The target is the EIIA component of an ascorbate-specific PTS system from Bacillaceae: MKLNKEVIRVGQLASDWEEAVKQCGQLLIENGNVEARYVSAMVETVHTLGPYIVIAPGVALPHARPEDGVLQQGISVYILRKPVSFSSDKEAIVFIGLAAQNKVMHLNLMKAVAEVIGDSEQLVQLKKARTVREVQQLFDKESG

The starting binder is a 112-residue nanobody: EVQLVESGGGLVQAGGSLRLSCVASGIDVRYSALAWYRQPPGNERDWVATIHLPSTHYADSVKGRFTVSRDNAKNTLYLQMNSLEPEDTATYYCWDIDNRIWGQGTLVTVSS

Here is the predicted structure of the unmutated complex.
Amino acid sequence: MKLNKEVIRVGQLASDWEEAVKQCGQLLIENGNVEARYVSAMVETVHTLGPYIVIAPGVALPHARPEDGVLQQGISVYILRKPVSFSSDKEAIVFIGLAAQNKVMHLNLMKAVAEVIGDSEQLVQLKKARTVREVQQLFDKESG
Amino acid sequence: EVQLVESGGGLVQAGGSLRLSCVASGIDVRYSALAWYRQPPGNERDWVATIHLPSTHYADSVKGRFTVSRDNAKNTLYLQMNSLEPEDTATYYCWDIDNRIWGQGTLVTVSS
Repeated sequence: MKLNKEVIRVGQLASDWEEAVKQCGQLLIENGNVEARYVSAMVETVHTLGPYIVIAPGVALPHARPEDGVLQQGISVYILRKPVSFSSDKEAIVFIGLAAQNKVMHLNLMKAVAEVIGDSEQLVQLKKARTVREVQQLFDKESG
Repeated sequence: EVQLVESGGGLVQAGGSLRLSCVASGIDVRYSALAWYRQPPGNERDWVATIHLPSTHYADSVKGRFTVSRDNAKNTLYLQMNSLEPEDTATYYCWDIDNRIWGQGTLVTVSS
């Protein structure tokens, strides 16, 4: 998956998980992937369902449903300098915003994310990424 | 169409173990956010455990006793329940978080 630089930010600060989720979602708004209400839905889902969006050590996947305001599919990547806590045993330093128009697109985006975070070396490189190019390279997989 | 079918419930003595299964169709359990809930007799459904990619999450009442897992080849979610107590008696449900689909449930009865 090739990522535009506009959906990637590294070296950021956030005071809490809600700010991090909002900033991660703002990248999707600015890139035209989602309406503002989608980001509100992302935050509300964490309040309602807890930190289920923590999908790997230090990695969160903020997302909501297509009807919450998805315009076109895509992901954003928002990397903090310091992790923020969701609970005593759940935290994240990498936020990957996900917008999918339907279940098939959701699955395809999840497969791409899983290829990066499911490899321990790539997960470490993602959490340590200091440049947009480093993030782009992790997601830009060769075929085969 | 997403479908979830639970099985493995039954009668077990206190201190015993059971493994529940939730066979999924219409989704890929590898990439889905899935949860177990339980409904004790006369009560509302309570969250038990969640699995999302490699991450797992547990309610305090079951930590250390229950383990959620999956078999990607069988497209199946599991709940391993150990050290069962009568208070664990409930109908157990599999839940697809993002699609908001429930299974039909499987009854677990823990006798003293």

The site joins target loops carrying Y52, I55 and H63 to a helical surface carrying L107, M110, K111 and A114. The nanobody lays Y31 of CDR1 on that surface, runs CDR2 alongside target residues 52 to 56, and brings CDR3 to target H63 and R65. Its framework K63 forms a salt bridge with target D89. Numbering is sequential along each chain and follows no antibody scheme.

All structures and binding changes here are computed rather than measured. Each candidate derives from the parent sequence, the best design so far, and only improvements are carried forward.

## Candidate 1: H57Q

H57 in CDR2 rests against target Y52 and K90. Swapping it for glutamine is predicted to leave binding about the same. Q57 keeps the K90 contact and trades Y52 packing for a hydrogen bond to the target's P51 backbone, apparently an even exchange.

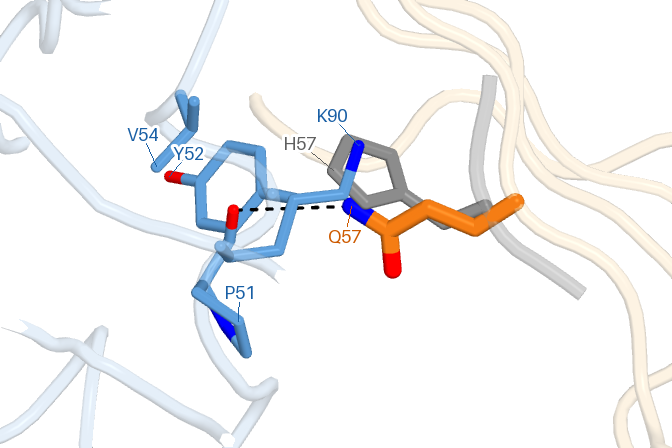
H57Q, with the old side chain gray, the new one orange, and target P51, Y52, V54 and K90 blue. Here and below, any dashes link polar atoms that lie close in one sampled model; the text goes by what most predictions agree on, which may be fewer bonds.

## Candidate 2: D98Q

Glutamine replaces D98 of CDR3, which hydrogen-bonds to target H63. Expected affinity hardly moves. Q98 retains that bond and adds contacts with target A64, R65 and H106, so the negative charge seems dispensable, though the additions bring no evident gain.

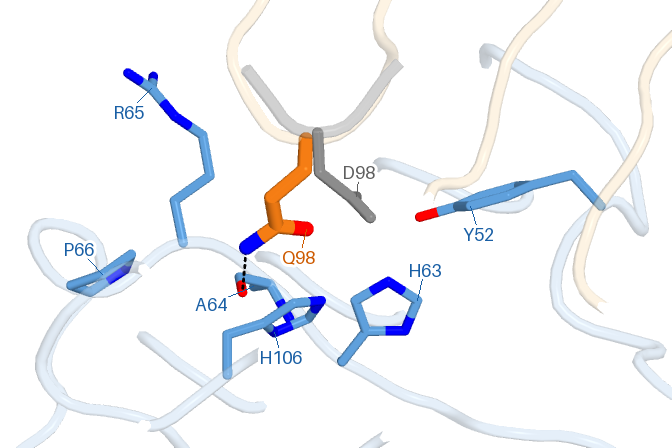
D98Q beside target H63, A64, R65 and H106.

## Candidate 3: D98E

This swap lengthens the acidic side chain bonded to target H63. The candidate is expected to be a weaker binder. E98 bonds to both H63 and H106 of the target, but binder T56 loses its backbone bond to target K90. Accommodating a longer, charged group may disturb the fit elsewhere.

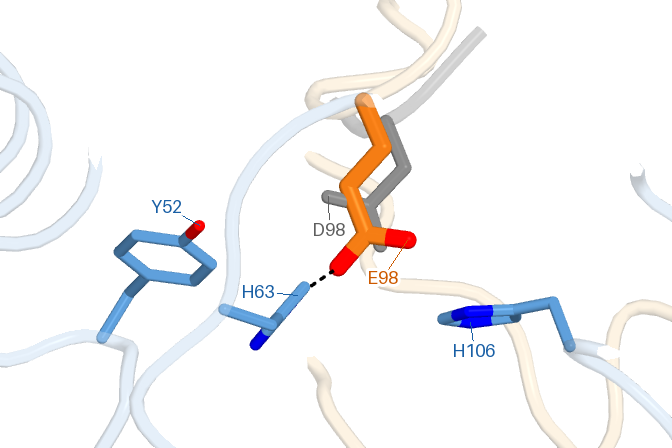
D98E with target Y52, H63 and H106.

## Candidate 4: D28E

D28 in CDR1, which only grazes target L107, becomes glutamate. No real change in binding is predicted. E28 settles against L107, but this probably peripheral contact seems to count for little.

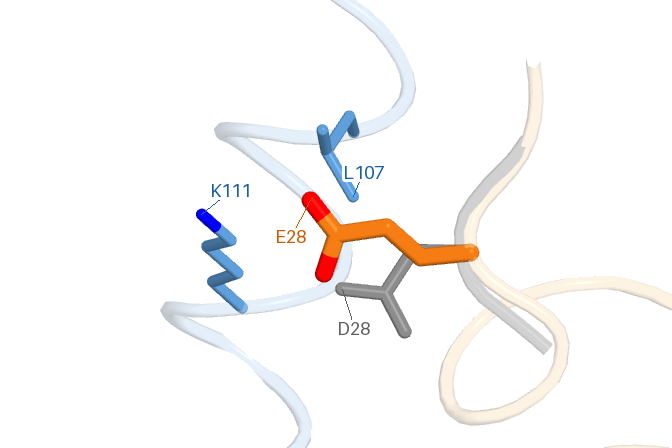
D28E near target L107 and K111.

## Candidate 5: T56R

Arginine takes the place of T56 in CDR2, whose backbone bonds to target K90. The swap is predicted to diminish binding. That bond disappears, as does the contact of binder Y31 with target A114. A long, positive side chain may be unwelcome near the lysine.

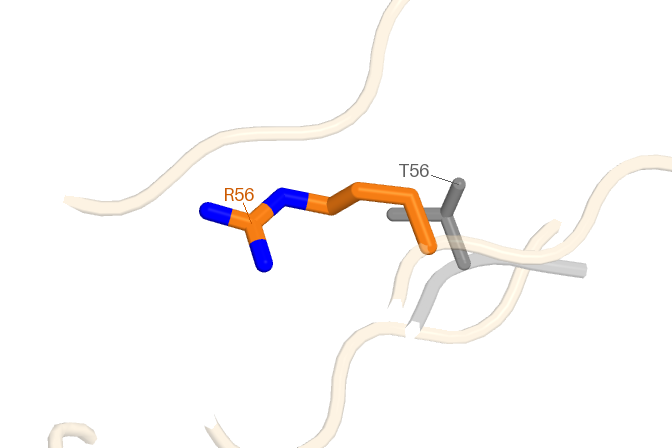
T56R, with no target residue close enough to be drawn.

## Candidate 6: L53Y, H57P and N99S

In the parent sequence, L53 lies against target I55 and M110, H57 against Y52 and K90, and N99 against K103. Swapping all three is expected to reduce affinity sharply. No reliable pose emerges. Tyrosine could crowd the interface or proline could distort CDR2, but their effects cannot be separated here.

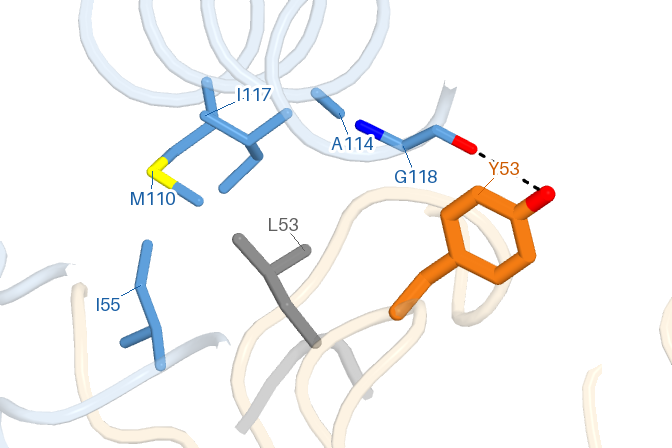
L53Y among target I55, M110, A114 and I117.

## Candidate 7: T56S

Serine removes a methyl group from binder T56, the backbone partner of target K90. The candidate is expected to bind about as well as its parent. S56 scarcely reaches K90, which suggests that losing this bond does not by itself explain the arginine result.

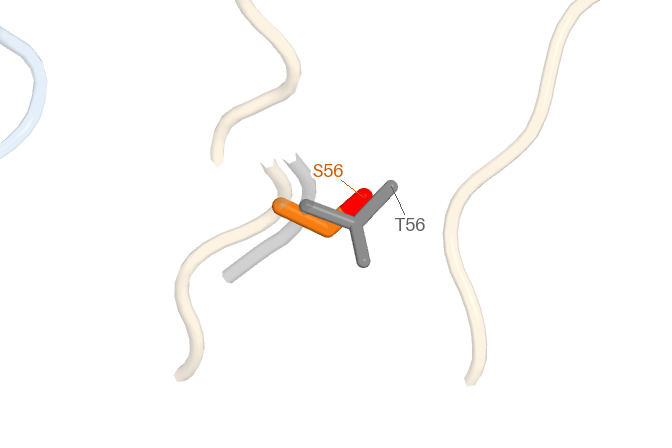
T56S, with no target residue within drawing range.

## Candidate 8: D98F

An aromatic ring replaces the binder carboxylate that bonds to target H63. A weaker binder is expected. F98 lies against target H63, P66 and H106, and the pose shifts. Binder H52 gains target M110, but Y31 loses M110 and A114, and A33 loses Y52. Fitting the ring seems to cost CDR1 part of its grip.

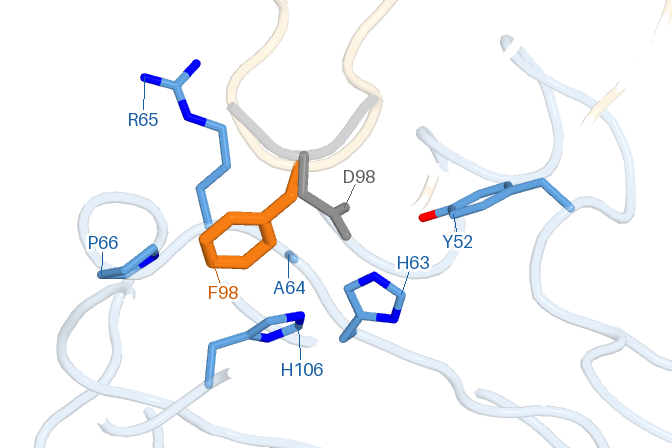
D98F beside target H63, P66 and H106.

## Candidate 9: H57N, D98E and R100E

These swaps alter the binder's H57, against target Y52 and K90; its D98, bonded to H63; and its R100, close to the likewise positive R65. Together they are predicted to diminish binding. The pose is uncertain, so any benefit of the charge reversal cannot be judged, and D98E is already unfavorable alone.

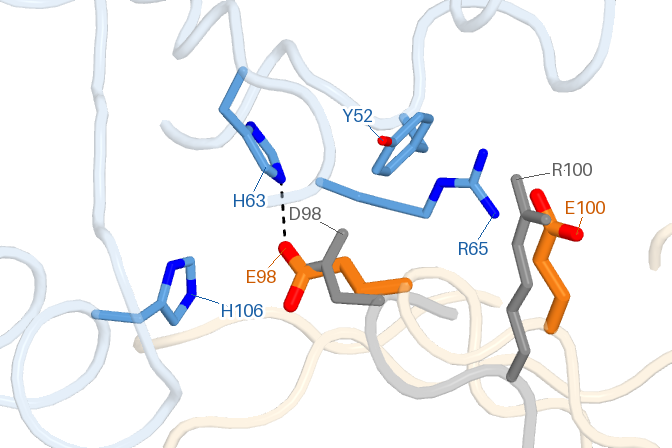
D98E and R100E with target Y52, H63, R65 and H106.

## Candidate 10: L53Y, H57A and N99Y

Tyrosines replace binder L53, which touches target I55 and M110, and N99, which touches K103, while alanine removes the H57 ring from target Y52 and K90. This is expected to be a far weaker binder. It cannot be placed confidently on the target. L53Y, shared with candidate 6, is a suspect, although both also alter positions 57 and 99.

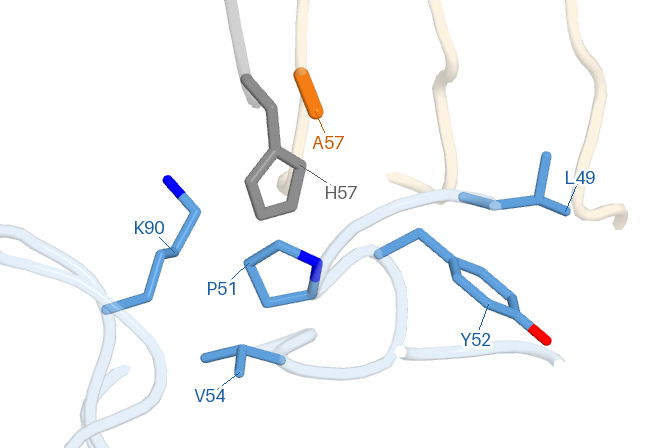
H57A near target P51, Y52, V54 and K90.

## Candidate 11: S55A

S55 in CDR2 bonds to the backbone of target V54 and touches I55. Alanine here is predicted to boost binding, and this candidate becomes the parent sequence. A55 still touches I55 and exchanges the V54 bond for a main-chain pairing with I55. The smaller residue may let this version of the loop sit closer.

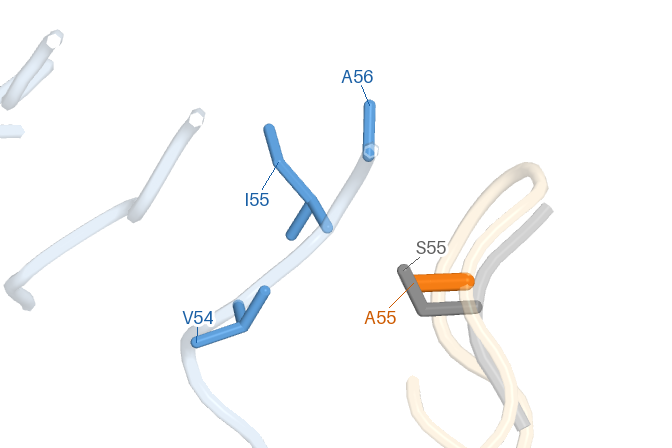
S55A alongside target V54, I55 and A56.

## Candidate 12: L53G, T56S and H57S

In the new parent, L53 contacts target I55, M110 and I117, T56 bonds to K90, and H57 engages Y52, V54 and K90. Shrinking all three is expected to reduce affinity greatly. There is no dependable pose to inspect, but lost packing and a more flexible CDR2 are plausible causes.

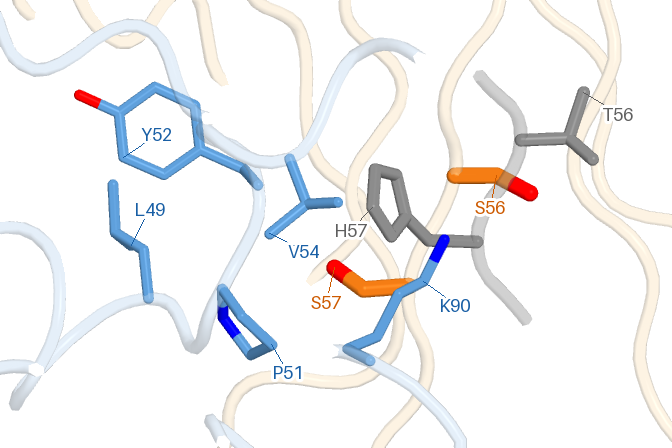
H57S and T56S with target Y52, V54 and K90.

## Candidate 13: A33T, T56Y and R100Y

Binder A33 touches target Y52, T56 bonds to K90, and R100 leans on R65. The triple swap is predicted to diminish binding severely. The nanobody adopts a different pose, with T33 on target M110, Y56 lacking a steady partner, and Y100 bonding to H63 while touching T45 and L49. These contacts appear to be a poor substitute for the earlier arrangement.

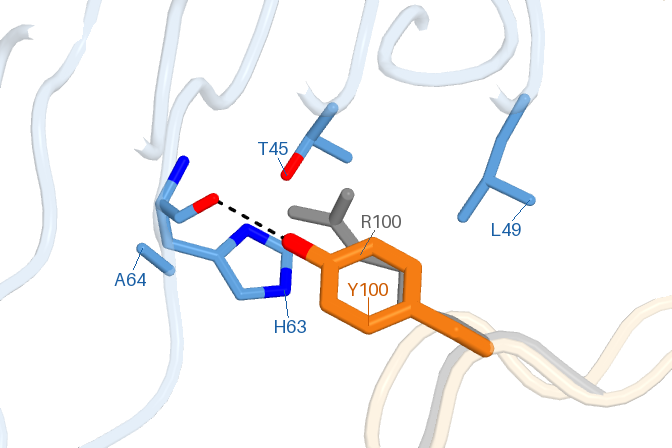
R100Y near target T45, L49 and H63, with the old binder laid onto the new pose.

## Candidate 14: L53Y

Tyrosine alone now replaces the binder leucine that meets target I55, M110 and I117. A much weaker binder is expected. No trustworthy pose is found, but this hydrophobic patch probably lacks room for a larger ring with a polar tip. The swap could be enough to account for candidates 6 and 10.

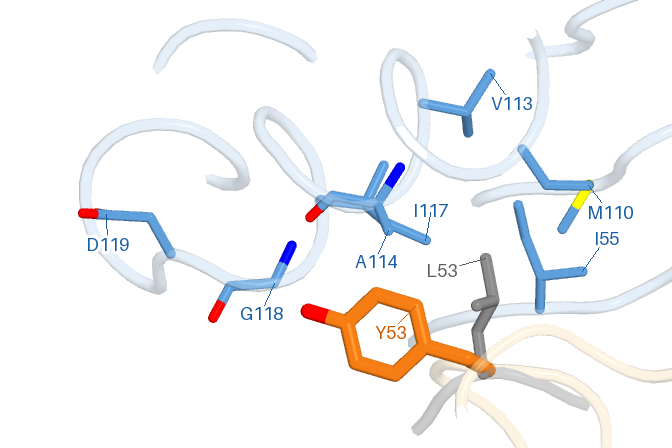
L53Y laid onto the earlier design's pose, among target I55, M110, A114 and I117.

## Candidate 15: H52N, P54L and A55S

Within CDR2, H52 bonds to the target's Y52 backbone and touches Y52 and I55, P54 touches I55 and A56, and A55 pairs with the I55 backbone. The three swaps, one restoring the original serine, are expected to enhance affinity, and all enter the parent sequence.

N52 keeps the backbone bond. L54 reaches target I117, both L54 and S55 pair with the I55 main chain, and S55 also bonds to target V54 and K90. Leucine supplies a backbone NH that proline lacks, which may improve the pairing, though no swap can be credited individually.

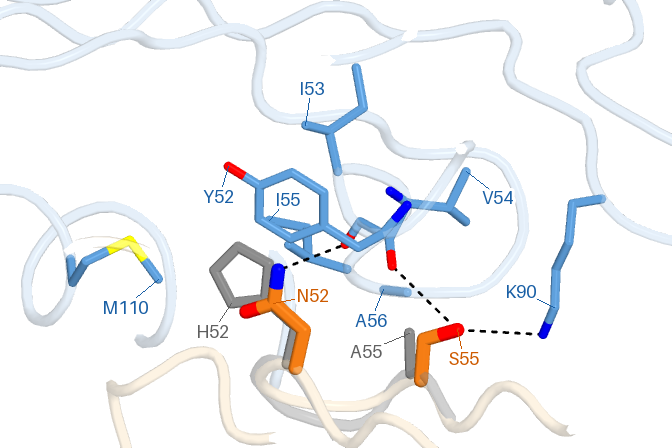
H52N and A55S with target Y52, V54, I55 and K90.

## Candidate 16: H57Y

Binder H57 now touches target Y52 and K90 and bonds to the V54 backbone. With tyrosine, predicted affinity is essentially unchanged, so histidine stays. Y57 adds packing on target P51 and V54 and a bond to the P51 backbone, while binder S55 gains bonds too. The contacts do not explain the lack of benefit.

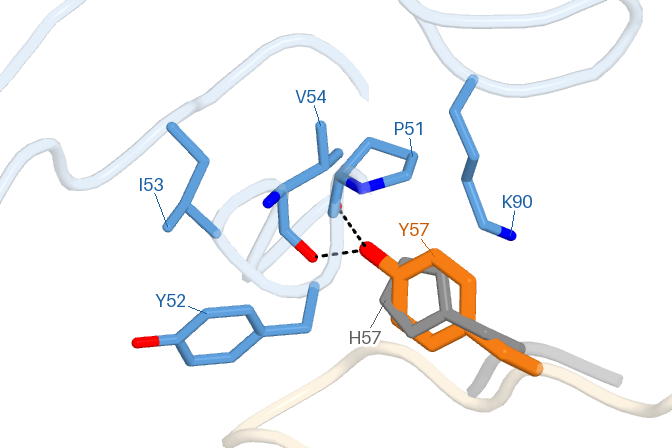
H57Y beside target P51, Y52, V54 and K90.

## Candidate 17: N52F

Phenylalanine replaces binder N52, which bonds to the target's Y52 backbone and touches I55. The swap is predicted to boost binding and is kept. F52 gives up the hydrogen bond and nestles among target Y52, I55, L61, H63 and M110. Filling this largely nonpolar hollow probably outweighs the lost bond.

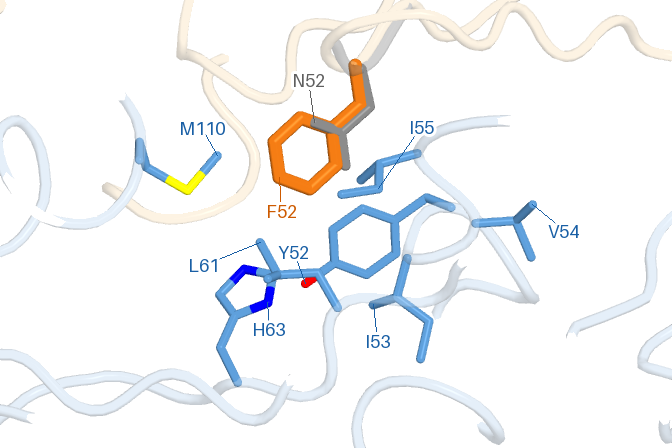
N52F among target Y52, I55, L61, H63 and M110.

## What this target wants

Candidate 17 is the best design overall. With the net swaps H52F and P54L, it has a confidently modelled interface and is expected to be a far stronger binder than the start.

Its sequence is: EVQLVESGGGLVQAGGSLRLSCVASGIDVRYSALAWYRQPPGNERDWVATIFLLSTHYADSVKGRFTVSRDNAKNTLYLQMNSLEPEDTATYYCWDIDNRIWGQGTLVTVSS

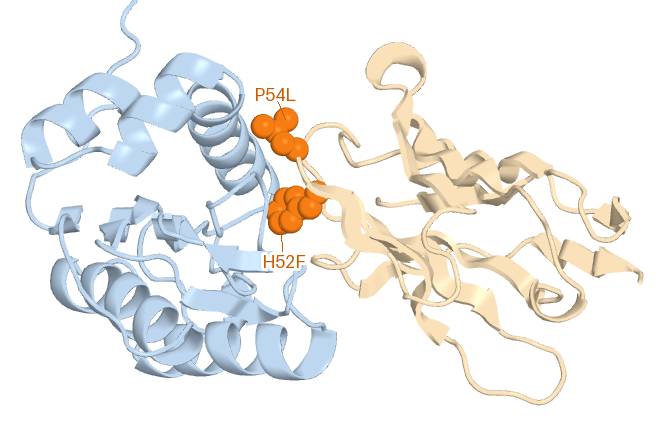
The final complex, with the target pale blue, the binder pale orange, and the side chains changed by H52F and P54L as orange spheres.

The predictions favor a CDR2 that pairs its backbone with target I55 and covers the nearby hydrophobic surface. That means phenylalanine at binder position 52, leucine at 53 and a small residue at 55. Leucine at 54 fits this picture, although it is tested only in combination. Binder Y31 on the helical surface, A33 and I97 on target Y52, and the K63 salt bridge persist as supporting contacts.

Elsewhere, the binder tolerates histidine, glutamine or tyrosine at 57, threonine or serine at 56, aspartate or glutamine at 98, and either acid at 28, with no predicted reward for extra contacts. The predictions disfavor arginine at 56, glutamate or phenylalanine at 98 and, much more strongly, tyrosine at 53 or shrinking 53, 56 and 57 together.